Biochemist: The target is an ASCH domain-containing protein, and the binder is a nanobody directed at a largely helical site on it.

Target sequence: MVFLFKDFHMAPILRGEKTQTRRLHKHPRRVGSIHQCRTTLFGQPFARIRIKRVWQERLCDISVEDALAEGGYTPEEYIRGMLEMHEKRGLQRTDLVWCYEFEVV

Starting nanobody: QVQLVESGGGLVQAGGSLRLSCAASRSISSFRHIGWYRQAPGKQRELVADISSVGITVYADSVKGRFTIARDNAKNTAYLQMNSLKPEDTAVYYCNAQLAFSFLDDLWGQGTQVTVSS

The predicted pose of the binder on its target:
């Protein structure tokens, strides 16, 4: 499978500034696995990433350091953006999300 | 509200140069980052160059050494200097920025056409 990212996250990933992502999938990706990064489902990948760490936490529990690793956000900016992005899925601040730390390979 | 306006596109012969500008419509002291994308007919939009709020750049491999991105925060403007242009650089060039106060949203300009004749 691939990781889909917003266009504006492409450059931060390629610069090594964005090193984390939080996802709502049922089944987590494994540590050490390599995935293509794309901005559209069937487009060309802009990068490949290796998963370094996988964990779960409540969305609202994101730390300052981890929010910076998501793309230079404060925790509240990140939480608000995630809730807006996933409004139709009914995401709540207290829901568990899968968290990944990654590196570009 | 903030708008991005591109300018500086046009028709140029291969080997020539152009300088694109992307001006924000209001004074904004902190984009998280601002960059240029391009799209040729029938092709996927691709990142060309981006500059962070602290001046760290990234370039597509196809433009390294030929294109330079710069940021003038006093003018709320980003520039793309395009040198040694090739016909394959022909595309619509779009400015894109992520604002510090956006909720994971970005702004796109309307695009400016660059055409490089052989």
């Amino acid at each position: 499978m691939v990781f889909l990212f917003k266009d504006f996250h492409m450059a931060p990933i390629l610069r090594g500034e964005k090193t984390q992502t939080r996802r709502l999938h049922k089944h987590p990706r494994r540590v050490g696995s390599i995935h293509q990064c794309r901005t559209t489902l069937f487009g060309q990948p802009f990068a490949r990433i290796r998963i370094k760490r996988v964990w779960q936490e409540r969305l609202c529990d994101i730390s300052v350091e981890d929010a910076l690793a998501e793309g230079g956000y404060t925790p509240e900016e990140y939480i608000r953006g995630m809730l807006e992005m996933h409004e139709k899925r009914g995401l709540q601040r207290t829901d568990l999300v899968w968290c990944y730390e990654f590196e570009v390979v | 509200q903030v708008q991005l306006v591109e300018s500086g596109g046009g028709l140029v012969q291969a080997g020539g140069s152009l300088r694109l500008s992307c001006a924000a419509s209001r004074s904004i002291s902190s984009f998280r980052h601002i960059g240029w994308y391009r799209q040729a007919p029938g092709k996927q939009r691709e990142l060309v160059a981006d500059i962070s709020s602290v001046g760290i750049t990234v370039y597509a491999d196809s433009v390294k050494g030929r294109f330079t991105i710069a940021r003038d925060n006093a003018k709320n403007t980003a520039y793309l200097q395009m040198n040694s242009l090739k016909p394959e650089d022909t595309a619509v060039y779009y400015c894109n920025a992520q604002l510090a106060f956006s909720f994971l949203d970005d702004l796109w300009g309307q695009g400016t056409q660059v055409t490089v004749s052989s």

What does the site offer?

Structural biologist: Numbering each chain sequentially, one target stretch supplies Asp7, Phe8, Ala11 and Arg15, followed by Glu17. Another runs from Tyr73 through a helix bearing Glu77, Tyr78, Gly81 and Met85. All the structures and binding effects here are computed, not measured.

Biochemist: Does R32Y/I56K/F103E improve binding?

Structural biologist: No, a large regression is predicted, with no reliable placement of the nanobody. In CDR1, Arg32 had hydrogen-bonded to the target's Gly72 backbone and paired with Glu77. Tyrosine cannot keep that salt bridge, though any of the substitutions could be responsible.

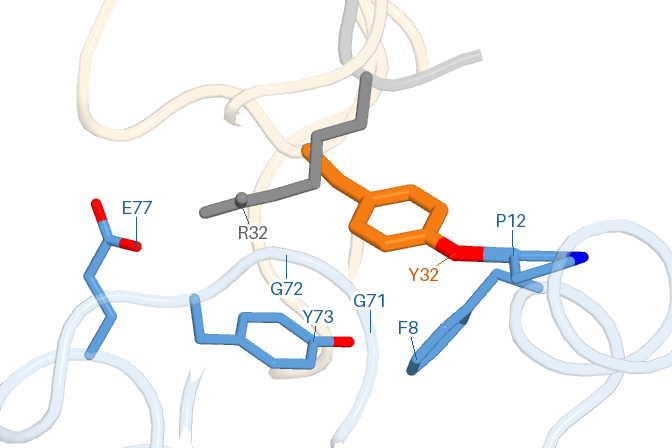
R32Y is shown near target Gly72, Tyr73 and Glu77, with the old side chain gray, the new orange and target residues blue. Dashes in these pictures mark polar contacts in a single prediction; the text goes by what most predictions agree on, which may be fewer bonds.

Biochemist: Is D50E/A100S/D105T a gain, a loss or neutral?

Structural biologist: A large predicted loss, leaving the binding mode uncertain. Of these positions, only CDR2's Asp50 had steady contacts, with target Ala11 and Arg15. Glutamate keeps the charge, but its extra length may suit the Arg15 salt bridge poorly.

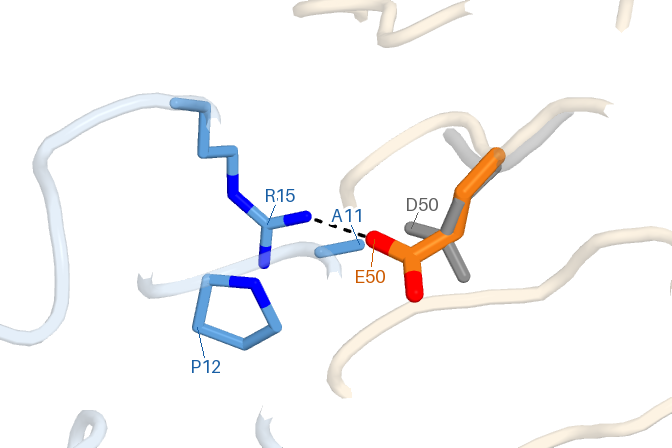
D50E is shown beside target Ala11, Pro12 and Arg15.

Biochemist: Say we introduce N96W. Gain, loss or no real change?

Structural biologist: A heavy predicted loss, without a dependable complex. Asn96 in CDR3 only grazed target Phe8, and there may be no room for tryptophan.

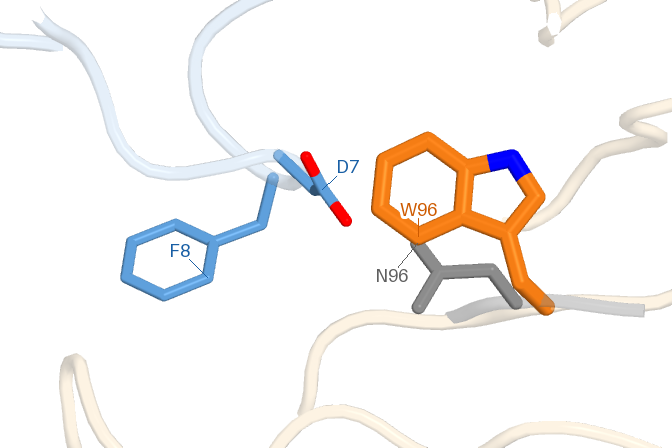
N96W appears with target Asp7 and Phe8.

Biochemist: Is D50N/S52K/F103T predicted to be the better binder?

Structural biologist: No, far worse, and its orientation is unresolved. Binder Asn50 lacks the charge that paired with target Arg15, and Lys52 puts a positive charge near that arginine. Either could hurt, as could Thr103.

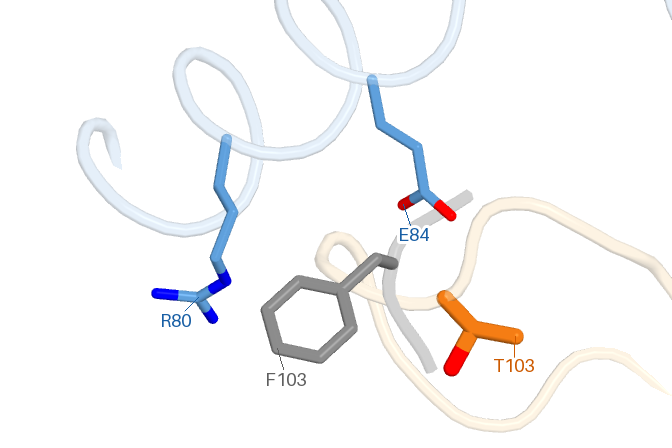
F103T, laid onto the parent's pose, is shown with target Arg80 and Glu84.

Biochemist: Does D106I bind worse than the parent sequence?

Structural biologist: Yes, it is predicted to. Isoleucine keeps this CDR3 position against target Phe8, but binder His33, Val58 and Trp108 lose contact with target Pro12, Arg15 and Asp7, respectively. A new contact from binder Leu104 to Phe8 apparently fails to compensate.

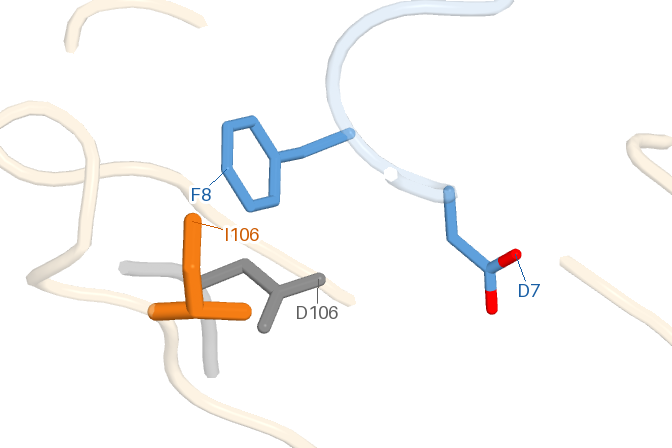
D106I is shown beside target Asp7 and Phe8.

Biochemist: Is I56R an improvement?

Structural biologist: Yes, a predicted improvement. Ile56 in CDR2 lay against target Arg15, whereas arginine forms a salt bridge with target Glu17. A long, positive side chain seems to suit this charged edge. The candidate becomes the parent sequence.

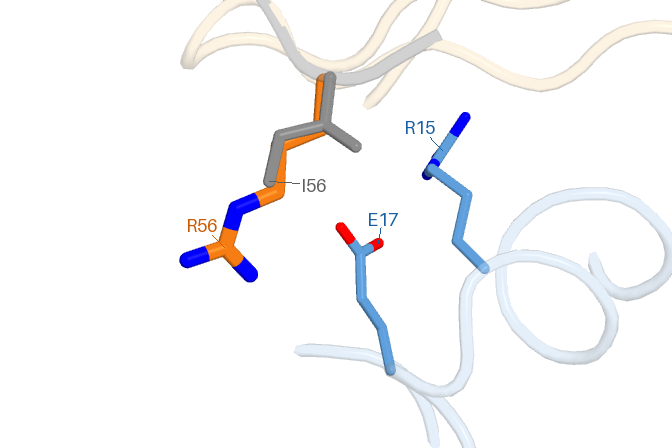
I56R appears with target Arg15 and Glu17.

Biochemist: How would you label L104F: gain, loss or neutral?

Structural biologist: Neutral, as modelled. CDR3's Leu104 touched target Glu84 and Met85, while phenylalanine reaches a patch including Phe8, His9, Tyr78 and Met85. However, binder Phe103 gives up its hold on His9, Tyr78 and Met85, so one ring seems merely to replace another. Leu104 stays.

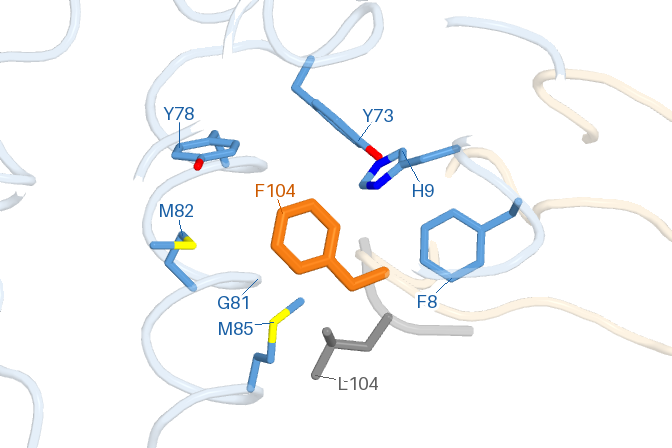
L104F is shown among target Phe8, His9, Tyr73, Tyr78 and Met85.

Biochemist: Suppose we make H33N/A100R/L104D. What happens to binding?

Structural biologist: It is predicted to fall sharply. CDR1's His33 had hydrogen-bonded to the target's Phe8 backbone, whereas Asn33 only brushes that residue. Binder Arg100 scarcely reaches target Glu77. Asp104 gains a salt bridge to target Lys6, but its charge against Met85 may be costly.

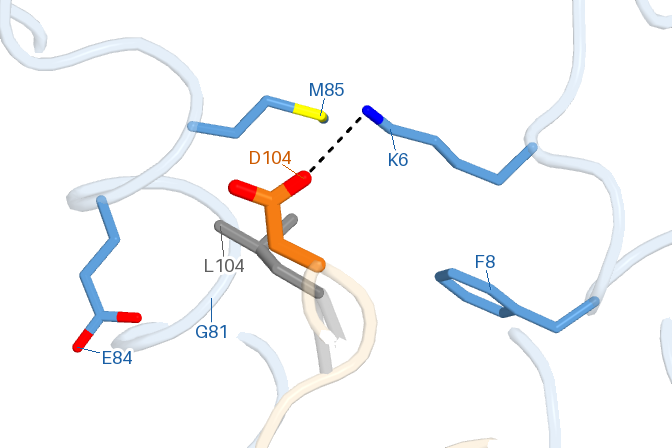
L104D appears with target Lys6, Glu84 and Met85.

Biochemist: Is F103V expected to bind better?

Structural biologist: No, it is predicted to be comparable, and is not kept. Valine retains target Tyr73 and Gly81 but loses His9, Tyr78 and Met85, suggesting that this CDR3 position can do without a ring.

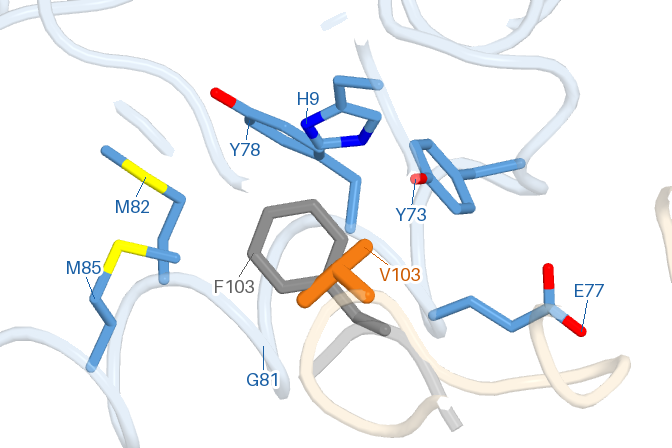
F103V is shown with target His9, Tyr73, Tyr78, Gly81 and Met85.

Biochemist: Is the binder worse after F101P?

Structural biologist: No, predicted binding is about the same. Phe101 in CDR3 skimmed target Arg80. Proline meets target Glu77, and binder Leu104 picks up Gly81, but the added contacts bring no evident benefit. The parent sequence stands.

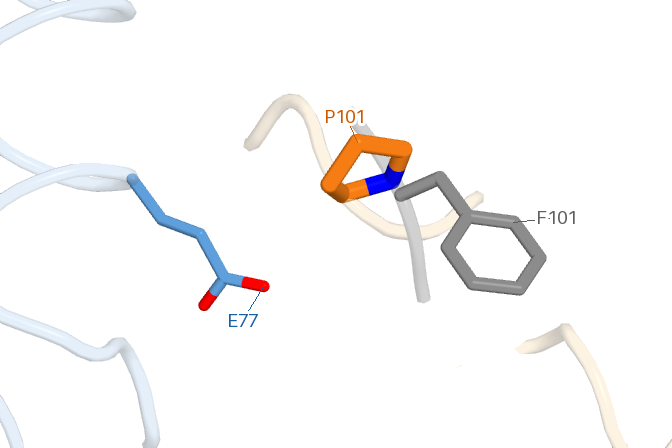
F101P is shown next to target Glu77.

Biochemist: Does D50Y improve on the parent sequence?

Structural biologist: No, it is a large predicted regression, with no settled binding mode. This isolates binder Asp50: tyrosine removes the charge that paired with target Arg15 and probably crowds the space beside Ala11.

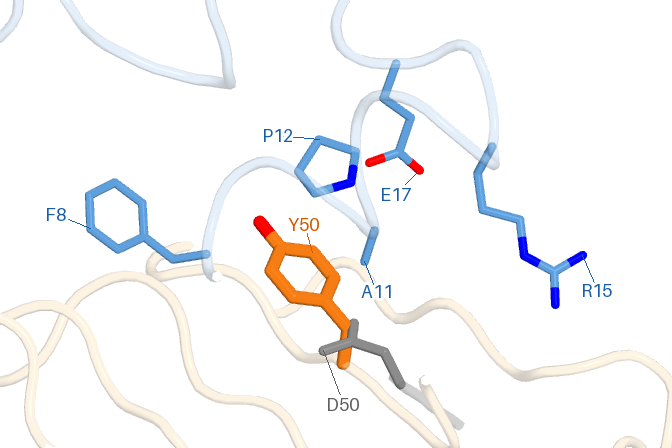
D50Y appears with target Ala11, Pro12 and Arg15.

Biochemist: Gain, loss or neutral for T57V/V58N/F103L?

Structural biologist: A large predicted loss, and the nanobody cannot be placed reliably. CDR2's Val58 rested on target Ala11 and Arg15, where polar asparagine may fit poorly. Binder Thr57 hardly touched the target and Phe103 touched it broadly, but their effects cannot be separated here.

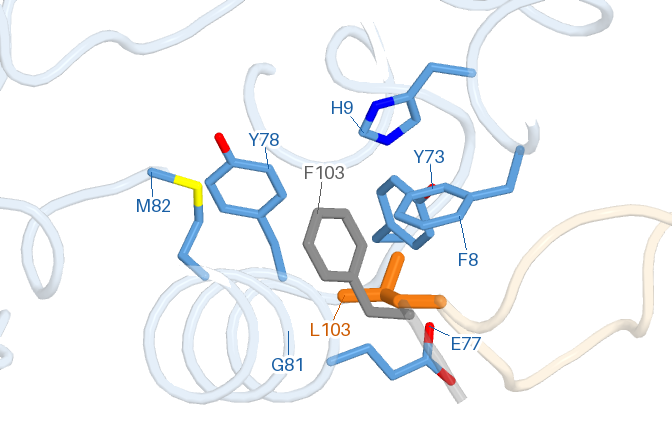
F103L is shown among target Tyr73, Tyr78, Gly81 and Met82.

Biochemist: Say we build in R32Q/D50T/V58E. Does binding change?

Structural biologist: Yes, a steep loss is predicted, with no trustworthy arrangement. The substitutions remove the binder's charged partners for target Glu77 and Arg15, and put a carboxylate where valine met Ala11. Each could contribute.

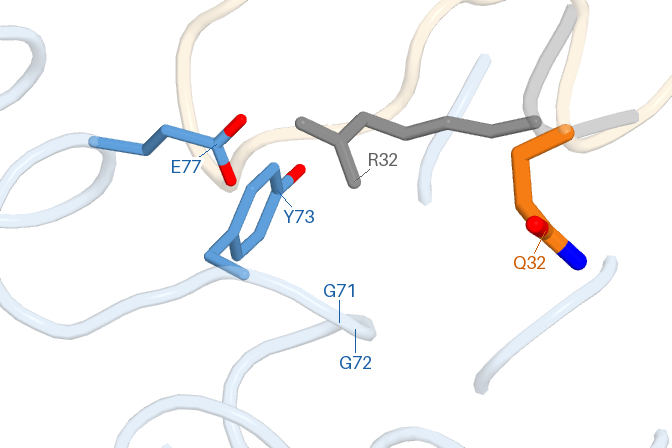
R32Q, superimposed on the parent's pose, appears with target Gly72, Tyr73 and Glu77.

Biochemist: Is A100L predicted to be the better binder?

Structural biologist: No, predicted comparable. Neither side chain at this CDR3 position steadily engages the target, so the extra hydrophobic surface apparently goes unused. Ala100 stays.

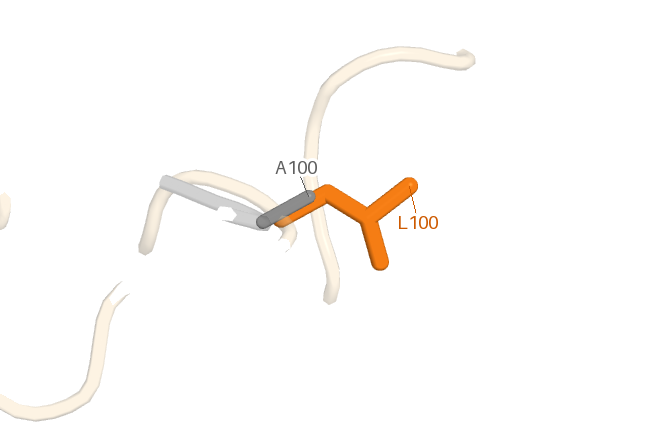
A100L is shown with no target residue close enough to draw.

Biochemist: Is F103L/D106H worse than the parent sequence?

Structural biologist: Yes, it is expected to bind worse. Binder Leu103 keeps most of phenylalanine's contacts but loses target His9, His106 still meets target Phe8, and Arg56 adds packing against target Glu17. These small shifts do not clearly explain the decline.

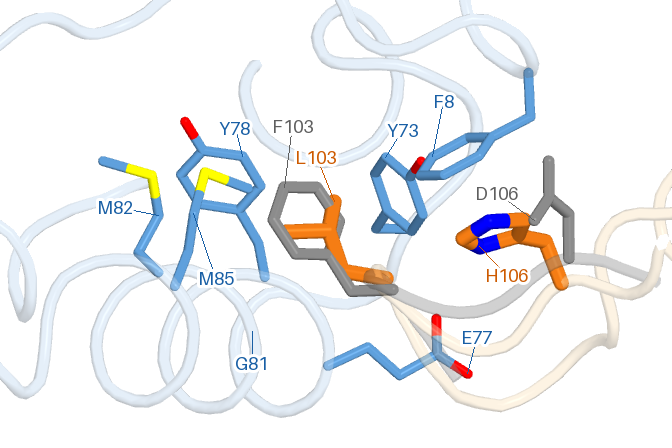
F103L/D106H appears with target Phe8, Tyr73, Tyr78 and Met85.

Biochemist: Does Q98H/F103I represent an improvement?

Structural biologist: Yes, predicted binding improves. In CDR3, His98 preserves glutamine's contact with target Phe8 and hydrogen bond to Tyr73. Ile103 keeps target Tyr73, Tyr78 and Gly81, exchanging His9 and Met85 for Met82. The branched chain or the histidine ring may fit more snugly, but neither is isolated. Both enter the parent sequence.

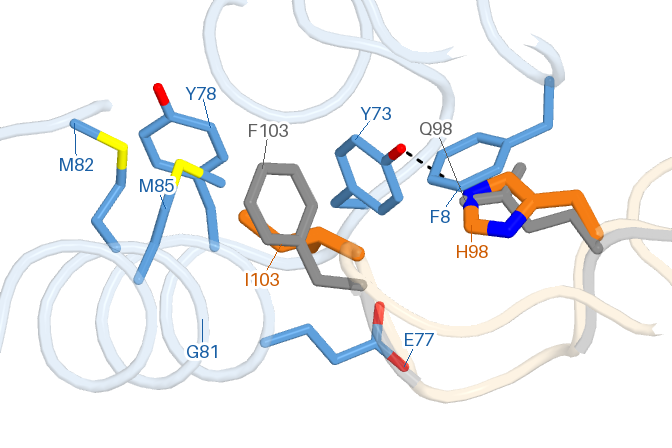
Q98H/F103I is shown with target Phe8, Tyr73, Tyr78 and Met82.

Biochemist: Would you call D50G/H98L/D106V a gain, a loss or neutral?

Structural biologist: A large predicted loss, with the complex poorly defined. Binder Gly50 cannot pair with target Arg15, and the Leu98 side chain cannot hydrogen-bond to Tyr73. Val106 also replaces an aspartate beside target Phe8, so several causes are plausible.

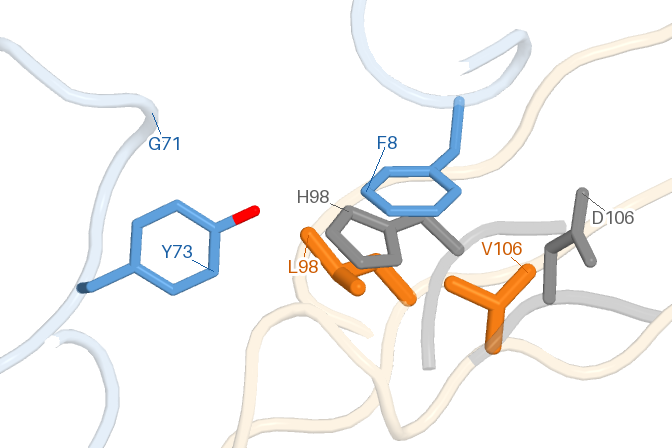
H98L/D106V appears beside target Phe8, Gly71 and Tyr73.

Biochemist: Suppose we introduce D50H/I103K/D105N. Gain, loss or no real change?

Structural biologist: A severe predicted loss, with no convincing placement. The binder again loses Asp50's charge, while Lys103 brings a charge to the largely nonpolar patch around target Tyr78 and Met82. Binder Asp105 had only grazed target Phe8.

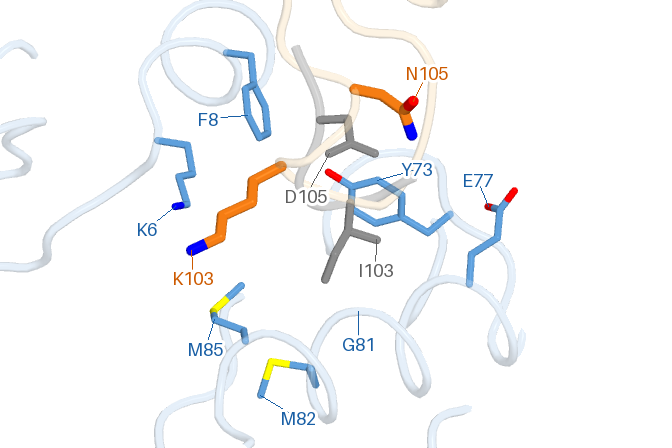
I103K/D105N, laid onto the parent's pose, is shown with target Phe8, Tyr73, Gly81 and Met82.

Biochemist: Is H33N/V58L/L104Q predicted to bind better?

Structural biologist: Yes, predicted better, and it becomes the parent sequence. Binder Leu58 keeps target Ala11 and Arg15 and also reaches Leu14. Asn33 retains the hydrogen bond to the target's Phe8 backbone without histidine's packing, and Gln104 keeps target Met85 but not Glu84.

Elsewhere, binder Ile103 gains target Met85, Tyr37 adds packing against target Asp7, and His98 now leans on target Tyr73 instead of hydrogen-bonding to it. Broader hydrophobic contact may explain the gain, though no single substitution can claim it. H33N also featured in an earlier loss, so its companions seem to matter.

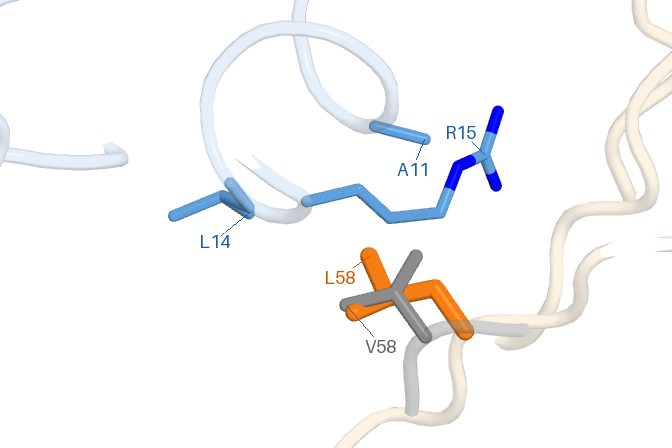
V58L appears with target Ala11, Leu14 and Arg15.

Biochemist: Which candidate is best overall?

Structural biologist: That one, carrying H33N/I56R/V58L/Q98H/F103I/L104Q. It is predicted to bind far better than the starting nanobody, with a confidently modelled interface.

Final sequence: QVQLVESGGGLVQAGGSLRLSCAASRSISSFRNIGWYRQAPGKQRELVADISSVGRTLYADSVKGRFTIARDNAKNTAYLQMNSLKPEDTAVYYCNAHLAFSIQDDLWGQGTQVTVSS

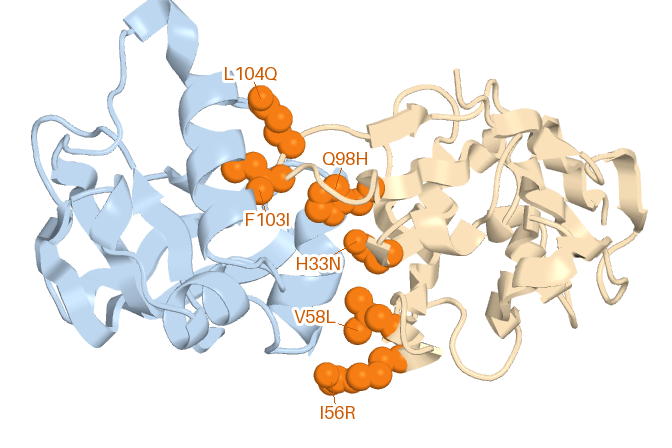
The whole final complex shows the target in pale blue and the binder in pale orange, with side chains that differ from the start as orange spheres.

Biochemist: What does this target want from a binder?

Structural biologist: The predictions favor complementary charges around hydrophobic contacts. Binder Arg32, Arg45, Asp50 and Arg56 pair with target Glu77, Asp7, Arg15 and Glu17, respectively. Aliphatic side chains suit binder position 58, beside target Ala11 and Leu14, and position 103, against Tyr73, Tyr78 and Met82. Target Phe8 is met by binder His98 and Asp106, with a hydrogen bond to its backbone from position 33. Framework Tyr37, Gln44, Leu47 and Trp108 complete the interface, though no candidate varies them.

The predictions argue against replacing binder Asp50: every such candidate fares far worse, although only tyrosine appears alone. They also disfavor tryptophan at 96 and replacing Asp106. More tentatively, since the evidence comes from combined substitutions, they favor keeping Arg32 and avoiding polar or charged side chains at 58 and 103.